# Mutating a minibinder against a Capnocytophaga protein

The target was a serine aminopeptidase S33 domain-containing protein from Capnocytophaga.

Target sequence: MKRILISLFLMTSIVANAKTEPIEIQGAVGKLRGVLTTPDNFNQKKIPVVIMFHGFTGNINEKINITIAETLAKEGIASVRFDFNGHGKSDGDFEKMSLDNELEDARRIVQYVEQLPFVSKIGIYGHSQGGLISILLSSELGKSKNQGSGNASSSSYHSR

Starting minibinder sequence: MIKKIVELIIKEKEKDLESDEELDEKIKKVADEFLKNYKDEDNQDTIVIKVYDVETKKFIGPPKIYRYDPETDEIYEIEYKKK

Backbone model:
């Protein structure tokens, strides 16, 4: 009996390292400071990006946030996280932080991520108060395409 | 906990787009019920995950809300259906 030897080309999985780079945008109160974490070798295609919203009194340098970002990168998923105003390295006074100005920070973070040249989908991970922000933001994102966007889109999904 | 969170994020990103009619209704229901209950519960262990398509600016599905139980190291979904 003749056996067919199937040579399985082991695609050597490149050990994907995450690249983390500082990023800065203008928020509601002042500068928001954060990081973009990307997989190595993603430049050839569009990939998903996860926005991470930290909780009340949190910051982007907590081990949980770093570990989530690095684990996402190993799965081919980029992430963006900023300290909200009055937290971590971002401008602002913690005592003057409010849900309204954090929601504005979140809007600007989403706008930043939408403009990245490699984004296919946006995931939003929100913890604690960051979860509340993400829910409030969900209602607004559903409505933003009705408000004078130059790229008119119907309320229906992208289907011919 | 961390690995479980990442697994949930990946799971939600793999879903297909829902129809517009069902999706809008689900988003509103989840948001309304979350907001109704937010102040009456300790939300320190609450995790919200959602995904949307950048080209259509539509969510893949409704937001998913989870709670982490530190005693069991388990994550469970909170459902807001009233029966």
């Amino acid at each position: 009996m003749k056996r067919i030897l199937i040579s399985l080309f082991l695609m050597t999985s490149i050990v994907a390292n995450a690249k983390t780079e500082p990023i800065e945008i203008q928020g509601a109160v002042g500068k928001l400071r954060g990081v973009l974490t990307t997989p190595d070798n993603f430049n050839q295609k569009k990939i998903p990006v996860v926005i991470m919203f930290h909780g009340f009194t949190g910051n982007i340098n907590e081990k949980i946030n770093i570990t989530i970002a690095e684990t996402l990168a190993k799965e081919g998923i980029a992430s963006v996280r900023f300290d909200f105003n009055g937290h971590g390295k971002s401008d602002g006074d913690f005592e003057k932080m409010s849900l309204d100005n954090e929601l504005e920070d979140a809007r600007r973070i989403v706008q930043y991520v939408e403009q990245l040249p490699f984004v296919s989908k946006i995931g939003i991970y929100g913890h604690s108060q960051g979860g509340l922000i993400s829910i409030l933001l969900s209602s607004e994102l559903g409505k933003s395409k009705n408000q004078g966007s130059g790229n008119a889109s119907s309320s229906s999904y992208h289907s011919r | 906990m961390i690995k479980k969170i990442v697994e949930l994020i990946i799971k939600e990103k793999e879903k297909d787009l829902e129809s517009d009619e069902e999706l809008d209704e689900k988003i509103k229901k989840v948001a309304d019920e979350f907001l109704k209950n937010y102040k009456d519960e300790d939300n320190q262990d609450t995790i919200v995950i959602k995904v949307y398509d950048v080209e259509t600016k539509k969510f893949i599905g409704p937001p998913k809300i989870y709670r982490y139980d530190p005693e069991t190291d388990e994550i469970y979904e909170i459902e807001y259906k009233k029966k």

All structures and binding outcomes described here were predicted by computation, and none was measured in an experiment.

## Step 1: F59M

The binder's F59, in its second strand, rested against target residues S138 and L141. Replacing it with methionine weakened predicted binding, so the starting design remained the running best. The mutant could not be placed reliably on the target, leaving no contacts to explain the result.

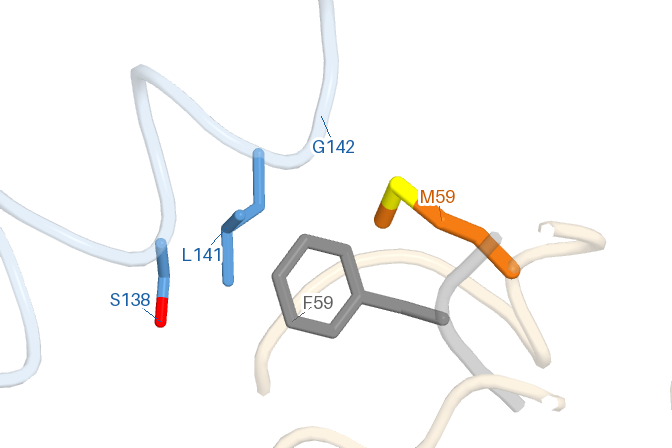
F59M beside target S138, L141 and G142, with the old side chain gray, the new one orange and the target's residues blue. In every panel, a dashed line is a polar contact in that particular model; the text goes by what most predictions agree on, which may be fewer bonds.

## Step 2: K50G

In the binder's first strand, K50 paired its backbone with target I124. It also lay against target I124, S134 and S138, hydrogen-bonding to S138 and the backbone of S134. With glycine here, predicted binding was far stronger, and K50G became the running best.

G50 kept only the backbone pairing, but elsewhere binder V6 reached target L72, binder I27 met target S139, and binder N43 hydrogen-bonded to target S128. The long lysine may have hindered close seating or been costly to bury, despite its hydrogen bonds.

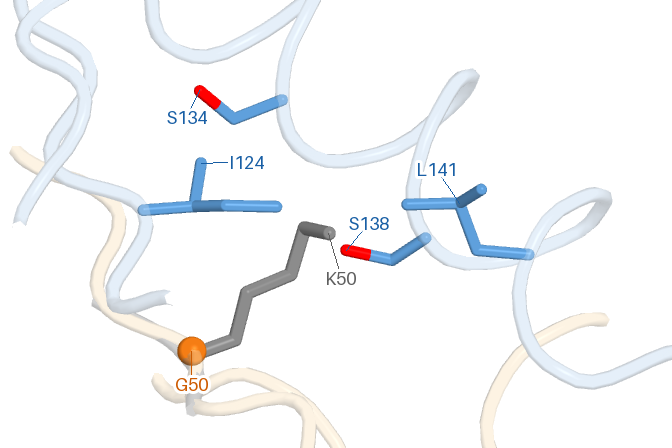
K50G with target I124, S134, S138 and L141.

## Step 3: Y38L/F59Y

Binder loop residue Y38 leaned on target L132, while F59 now contacted target I124, S138, L141 and G142. The double mutant scored far below the running best and was dropped.

L38 only grazed L132. Y59 gained a hydrogen bond to S138 but lost G142, and binder P63 parted from S138. Poorer coverage of the hydrophobic L132 or burial of the new hydroxyl could have been responsible; this step did not separate them.

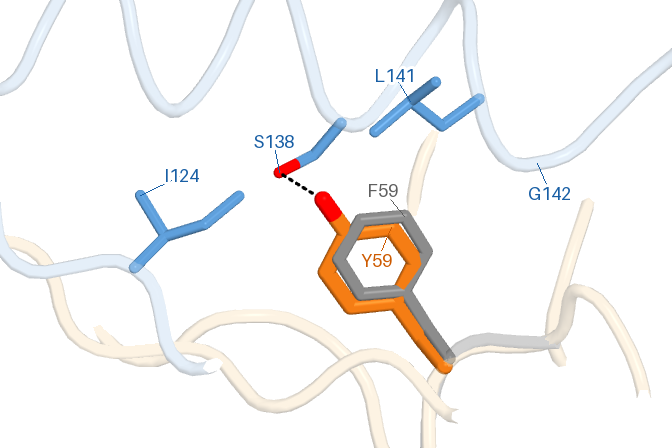
F59Y with target I124, S138, L141 and G142.

## Step 4: G50E/F59Y

The binder's G50 offered only its backbone bond to target I124, and F59 covered target I124, S138, L141 and G142. Mutating both left predicted binding about the same, and the running best stood.

E50 kept the backbone bond, touched target S134 and hydrogen-bonded to S138, while Y59 retained only S138 and L141. Binder Y52 gained packing against target E114, but binder V48 lost S134 and P63 lost S138. Gains and losses may have cancelled. The result also cast suspicion on Y38L in step 3, although E50 could have masked a cost of F59Y.

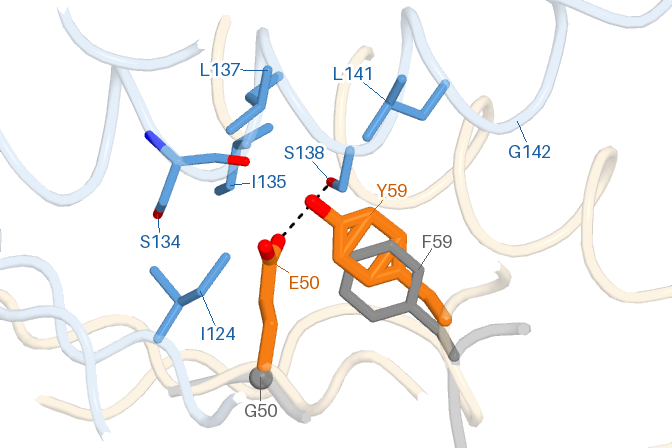
G50E/F59Y with target I124, S134, I135, L137, S138, L141 and G142.

## Step 5: I9V/E55W

I9, in the binder's first helix, sat against target L72 and Y125, whereas loop residue E55 merely brushed target K46 and S120. Predicted binding weakened, and neither mutation was kept.

V9 held L72 but lost Y125, W55 found no lasting partner, and binder K13 lost its backbone hydrogen bond to target K121. Valine, one carbon smaller than isoleucine, was plausibly too short to span this hydrophobic patch, though the tryptophan may also have contributed.

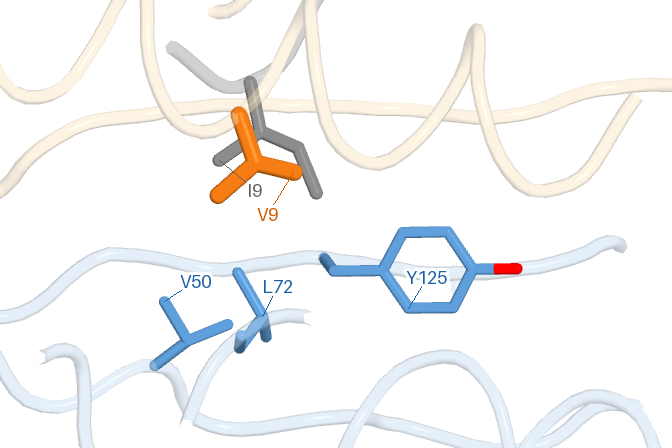
I9V with target V50, L72 and Y125.

## Step 6: V30L/F59M

V30, in the binder's second helix, scarcely reached target I135, and F59 still lay across target I124, S138, L141 and G142. This pair scored above the running best and replaced it.

L30 settled against I135, and M59 contacted S138 and L141. Binder D24 gained target K143, while binder N43 lost its contacts with target S128. Since F59M alone had fared worse in step 1, leucine's longer hydrophobic reach was a likely source of the gain. That earlier design still had K50, however, so methionine might have behaved differently here.

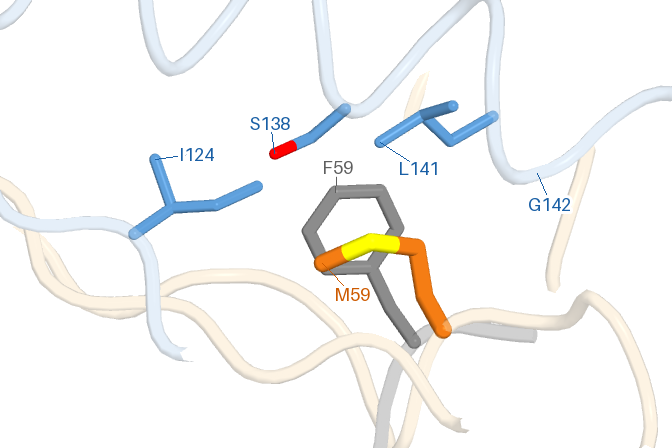
F59M with target I124, S138, L141 and G142.

## Step 7: I27S

From the binder's second helix, I27 contacted target S138 and S139. Serine gave weaker predicted binding and was not retained. S27 reached only S139, and binder Y38 lost target L132. Although its neighbours on the target were polar, this position seemed to benefit more from isoleucine's bulk and shape than from a hydroxyl.

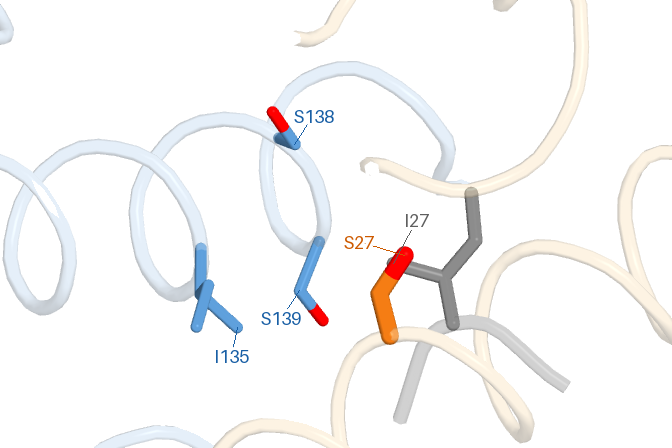
I27S with target I135, S138 and S139.

## Step 8: I27P/I49T

These mutations replaced binder I27, against target S138 and S139, and first-strand I49, in faint contact with target I124 and Y125. The variant scored below the running best and was set aside.

P27 kept only S139, and T49 skimmed I124. Binder A31 gained target L136, but binder I2, D24 and Y38 lost target I64, K143 and L132, respectively. Proline lacks a backbone amide hydrogen and may have disturbed the helix, though the threonine's share was unresolved.

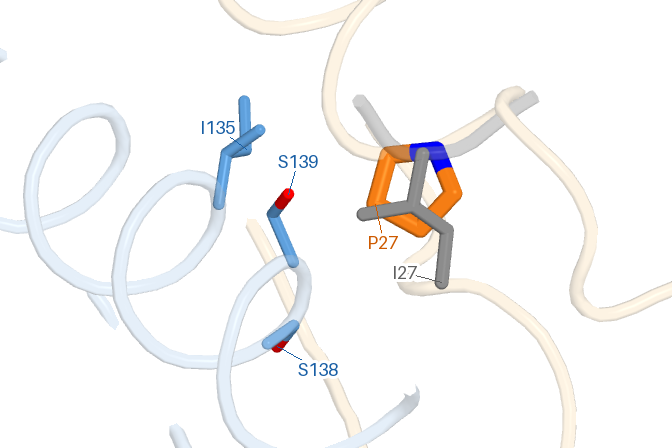
I27P with target I135, S138 and S139.

## Step 9: I2L

I2, in the binder's first helix, nestled against I64, T67 and I68 on a target helix. Predicted binding was weaker with leucine, so isoleucine stayed. L2 missed I68, and the backbone hydrogen bond from binder K13 to target K121 disappeared. Because the two side chains are the same size, their branching probably made the difference.

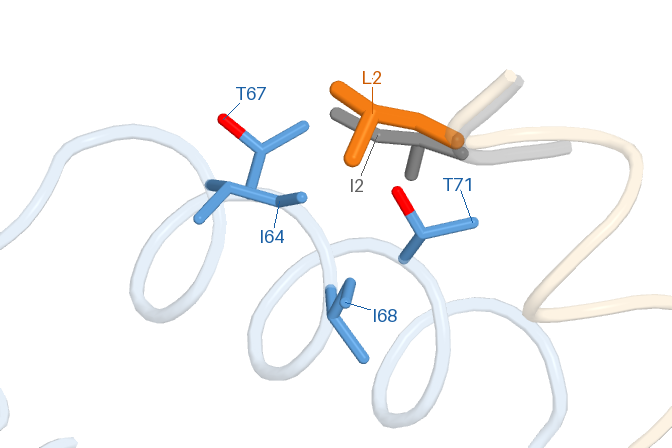
I2L with target I64, T67, I68 and T71.

## Step 10: V48W/M59Q

The binder's first-strand V48 paired its backbone with target G126 and fitted against target G131, S134 and I135. Binder M59 touched target S138 and L141. Together the mutations made predicted binding far weaker and were discarded.

No dependable bound arrangement emerged. Tryptophan may have been too large for the space between the target's strand and helix, but no contacts could confirm that, and the glutamine could also have been costly.

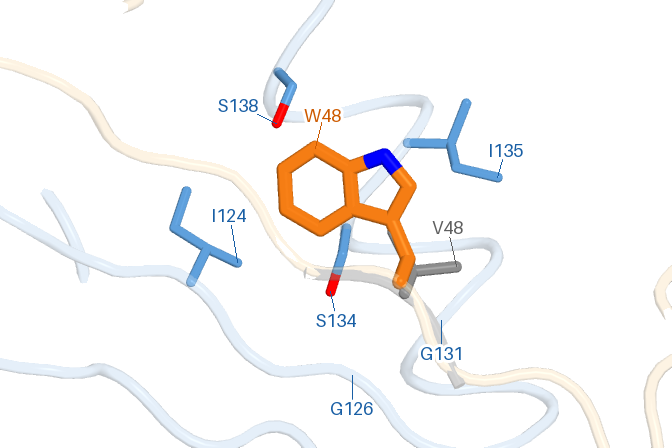
V48W with target I124, G126, G131, S134, I135 and S138.

## Step 11: F34Y/K58R

F34, in the binder's second helix, covered target G131, L132 and I135, while second-strand K58 lightly touched target L141 and G142. The pair scored about level with the running best and was not adopted.

Y34 retained L132 and I135, and R58 grazed target G142 and S144. Binder Y38 added a hydrogen bond to the backbone of target Q129, and binder V54 met target S120. Keeping an aromatic ring and a peripheral positive charge probably left the fit much as it was.

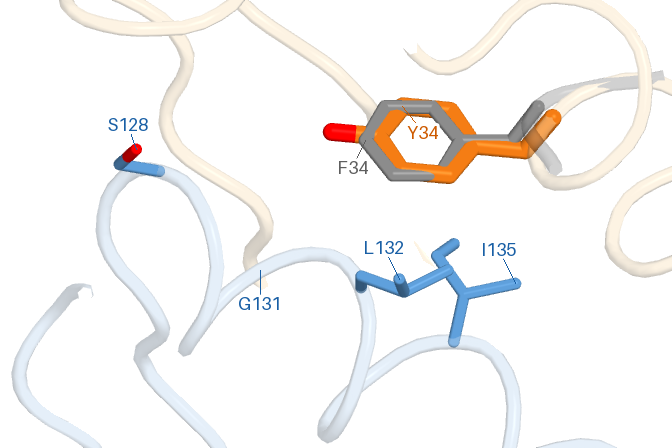
F34Y with target S128, G131, L132 and I135.

## Step 12: F34H/K64T

Binder F34 lay against target G131, L132 and I135, while K64, in the binder's third strand, had no persistent target contact. Stronger predicted binding made this variant the new running best.

H34 kept L132 and I135, T64 also lacked a steady partner, and binder K13 lost its backbone bond to target K121. These contacts did not explain the gain, and neither mutation was tested alone.

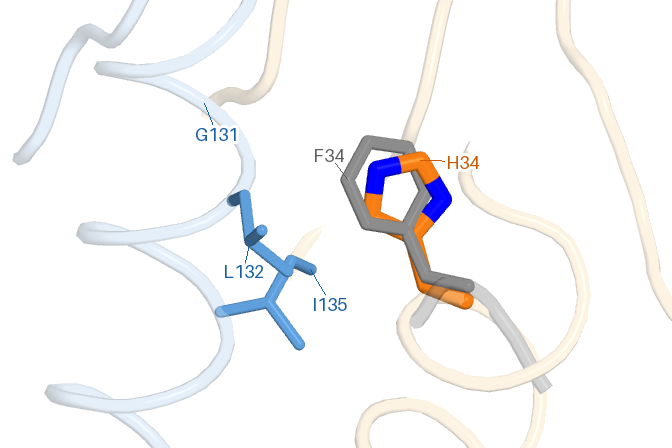
F34H with target G131, L132 and I135.

## Step 13: T46I/V54P

The binder's first-strand T46 shared a backbone hydrogen bond with target S128, and loop residue V54 touched target S120 and I122. The design scored below the running best, which remained in place.

I46 preserved the bond, P54 added target K121, and binder I49 gained target Y125. However, binder V6, I9 and I10 lost target T71, L72 and E75, respectively. The local gains apparently came at the expense of the first helix's fit.

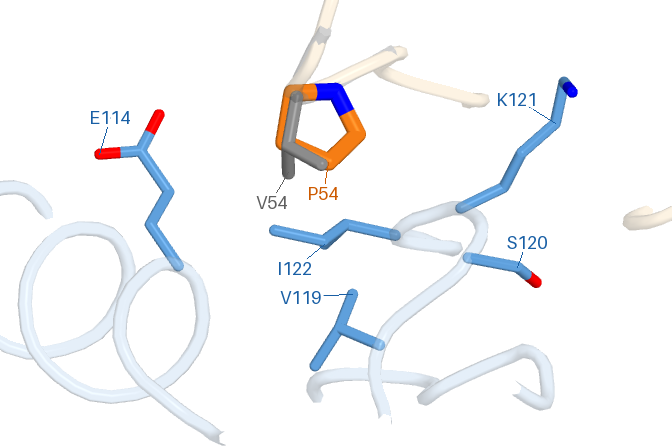
V54P with target E114, V119, S120, K121 and I122.

## Step 14: M59Q

Binder M59, which contacted target S138 and L141, was now changed to glutamine on its own. Predicted binding fell sharply, and methionine was retained.

Q59 kept S138 but lost L141. Glutamine resembles methionine in length, so its polar amide was probably a poor partner for the leucine. This also suggested that V48W need not have caused the whole loss in step 10.

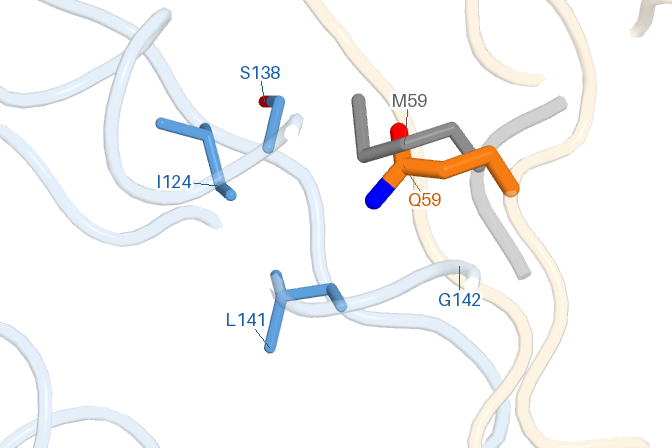
M59Q with target I124, S138, L141 and G142.

## Step 15: I27L/T46I

Binder I27 rested on target S138 and S139, and binder T46 paired with the backbone of target S128. The combination scored far below the running best and was rejected.

I46 kept its backbone bond, but L27 had no stable target contact and the binder shifted position. Binder I2, I10 and A31 lost target I68, I77 and I135, respectively. Leucine's different branching may have unseated the helix, although T46I, also present in step 13, could have contributed.

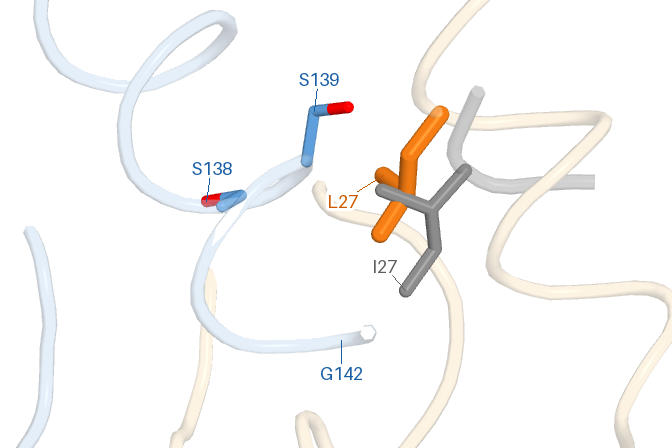
I27L with target S138, S139 and G142.

## The resulting design

The overall best came from step 12 and carried V30L/F34H/K50G/F59M/K64T. Its predicted binding was far stronger than the starting design's, and its interface was modelled with confidence.

Final sequence: MIKKIVELIIKEKEKDLESDEELDEKIKKLADEHLKNYKDEDNQDTIVIGVYDVETKKMIGPPTIYRYDPETDEIYEIEYKKK

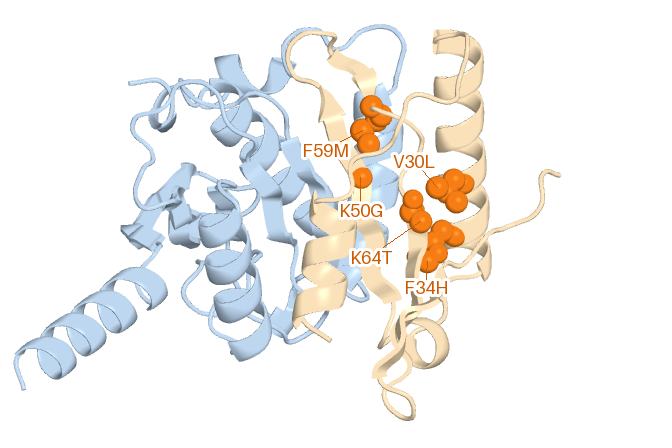
The whole final complex, with the target pale blue, the binder pale orange and the side chains that differ from the start as orange spheres.

## What this target wants from a binder

The predictions favored a binder strand whose backbone at positions 46, 48, 50 and 52 paired with target S128, G126, I124 and I122. Glycine in place of lysine at 50 gave the clearest gain, while glutamate there was tolerated alongside F59Y.

Around that strand, they favored closely fitted hydrophobic side chains: isoleucine at binder positions 2 and 9 against target I68, L72 and Y125, and at 27 against target S138 and S139. Target L141 suited a nonpolar residue at binder position 59, either phenylalanine or, in the presence of L30 and G50, methionine. Binder L30 and V48 covered target I135, while rings at binder positions 34 and 38 covered target L132.

The predictions argued against lysine at binder position 50, glutamine at 59, serine at 27 and leucine at 2. They also disfavored I9V, I27P, I27L, Y38L, T46I, V48W and V54P, though less certainly, because each was tested only alongside another mutation.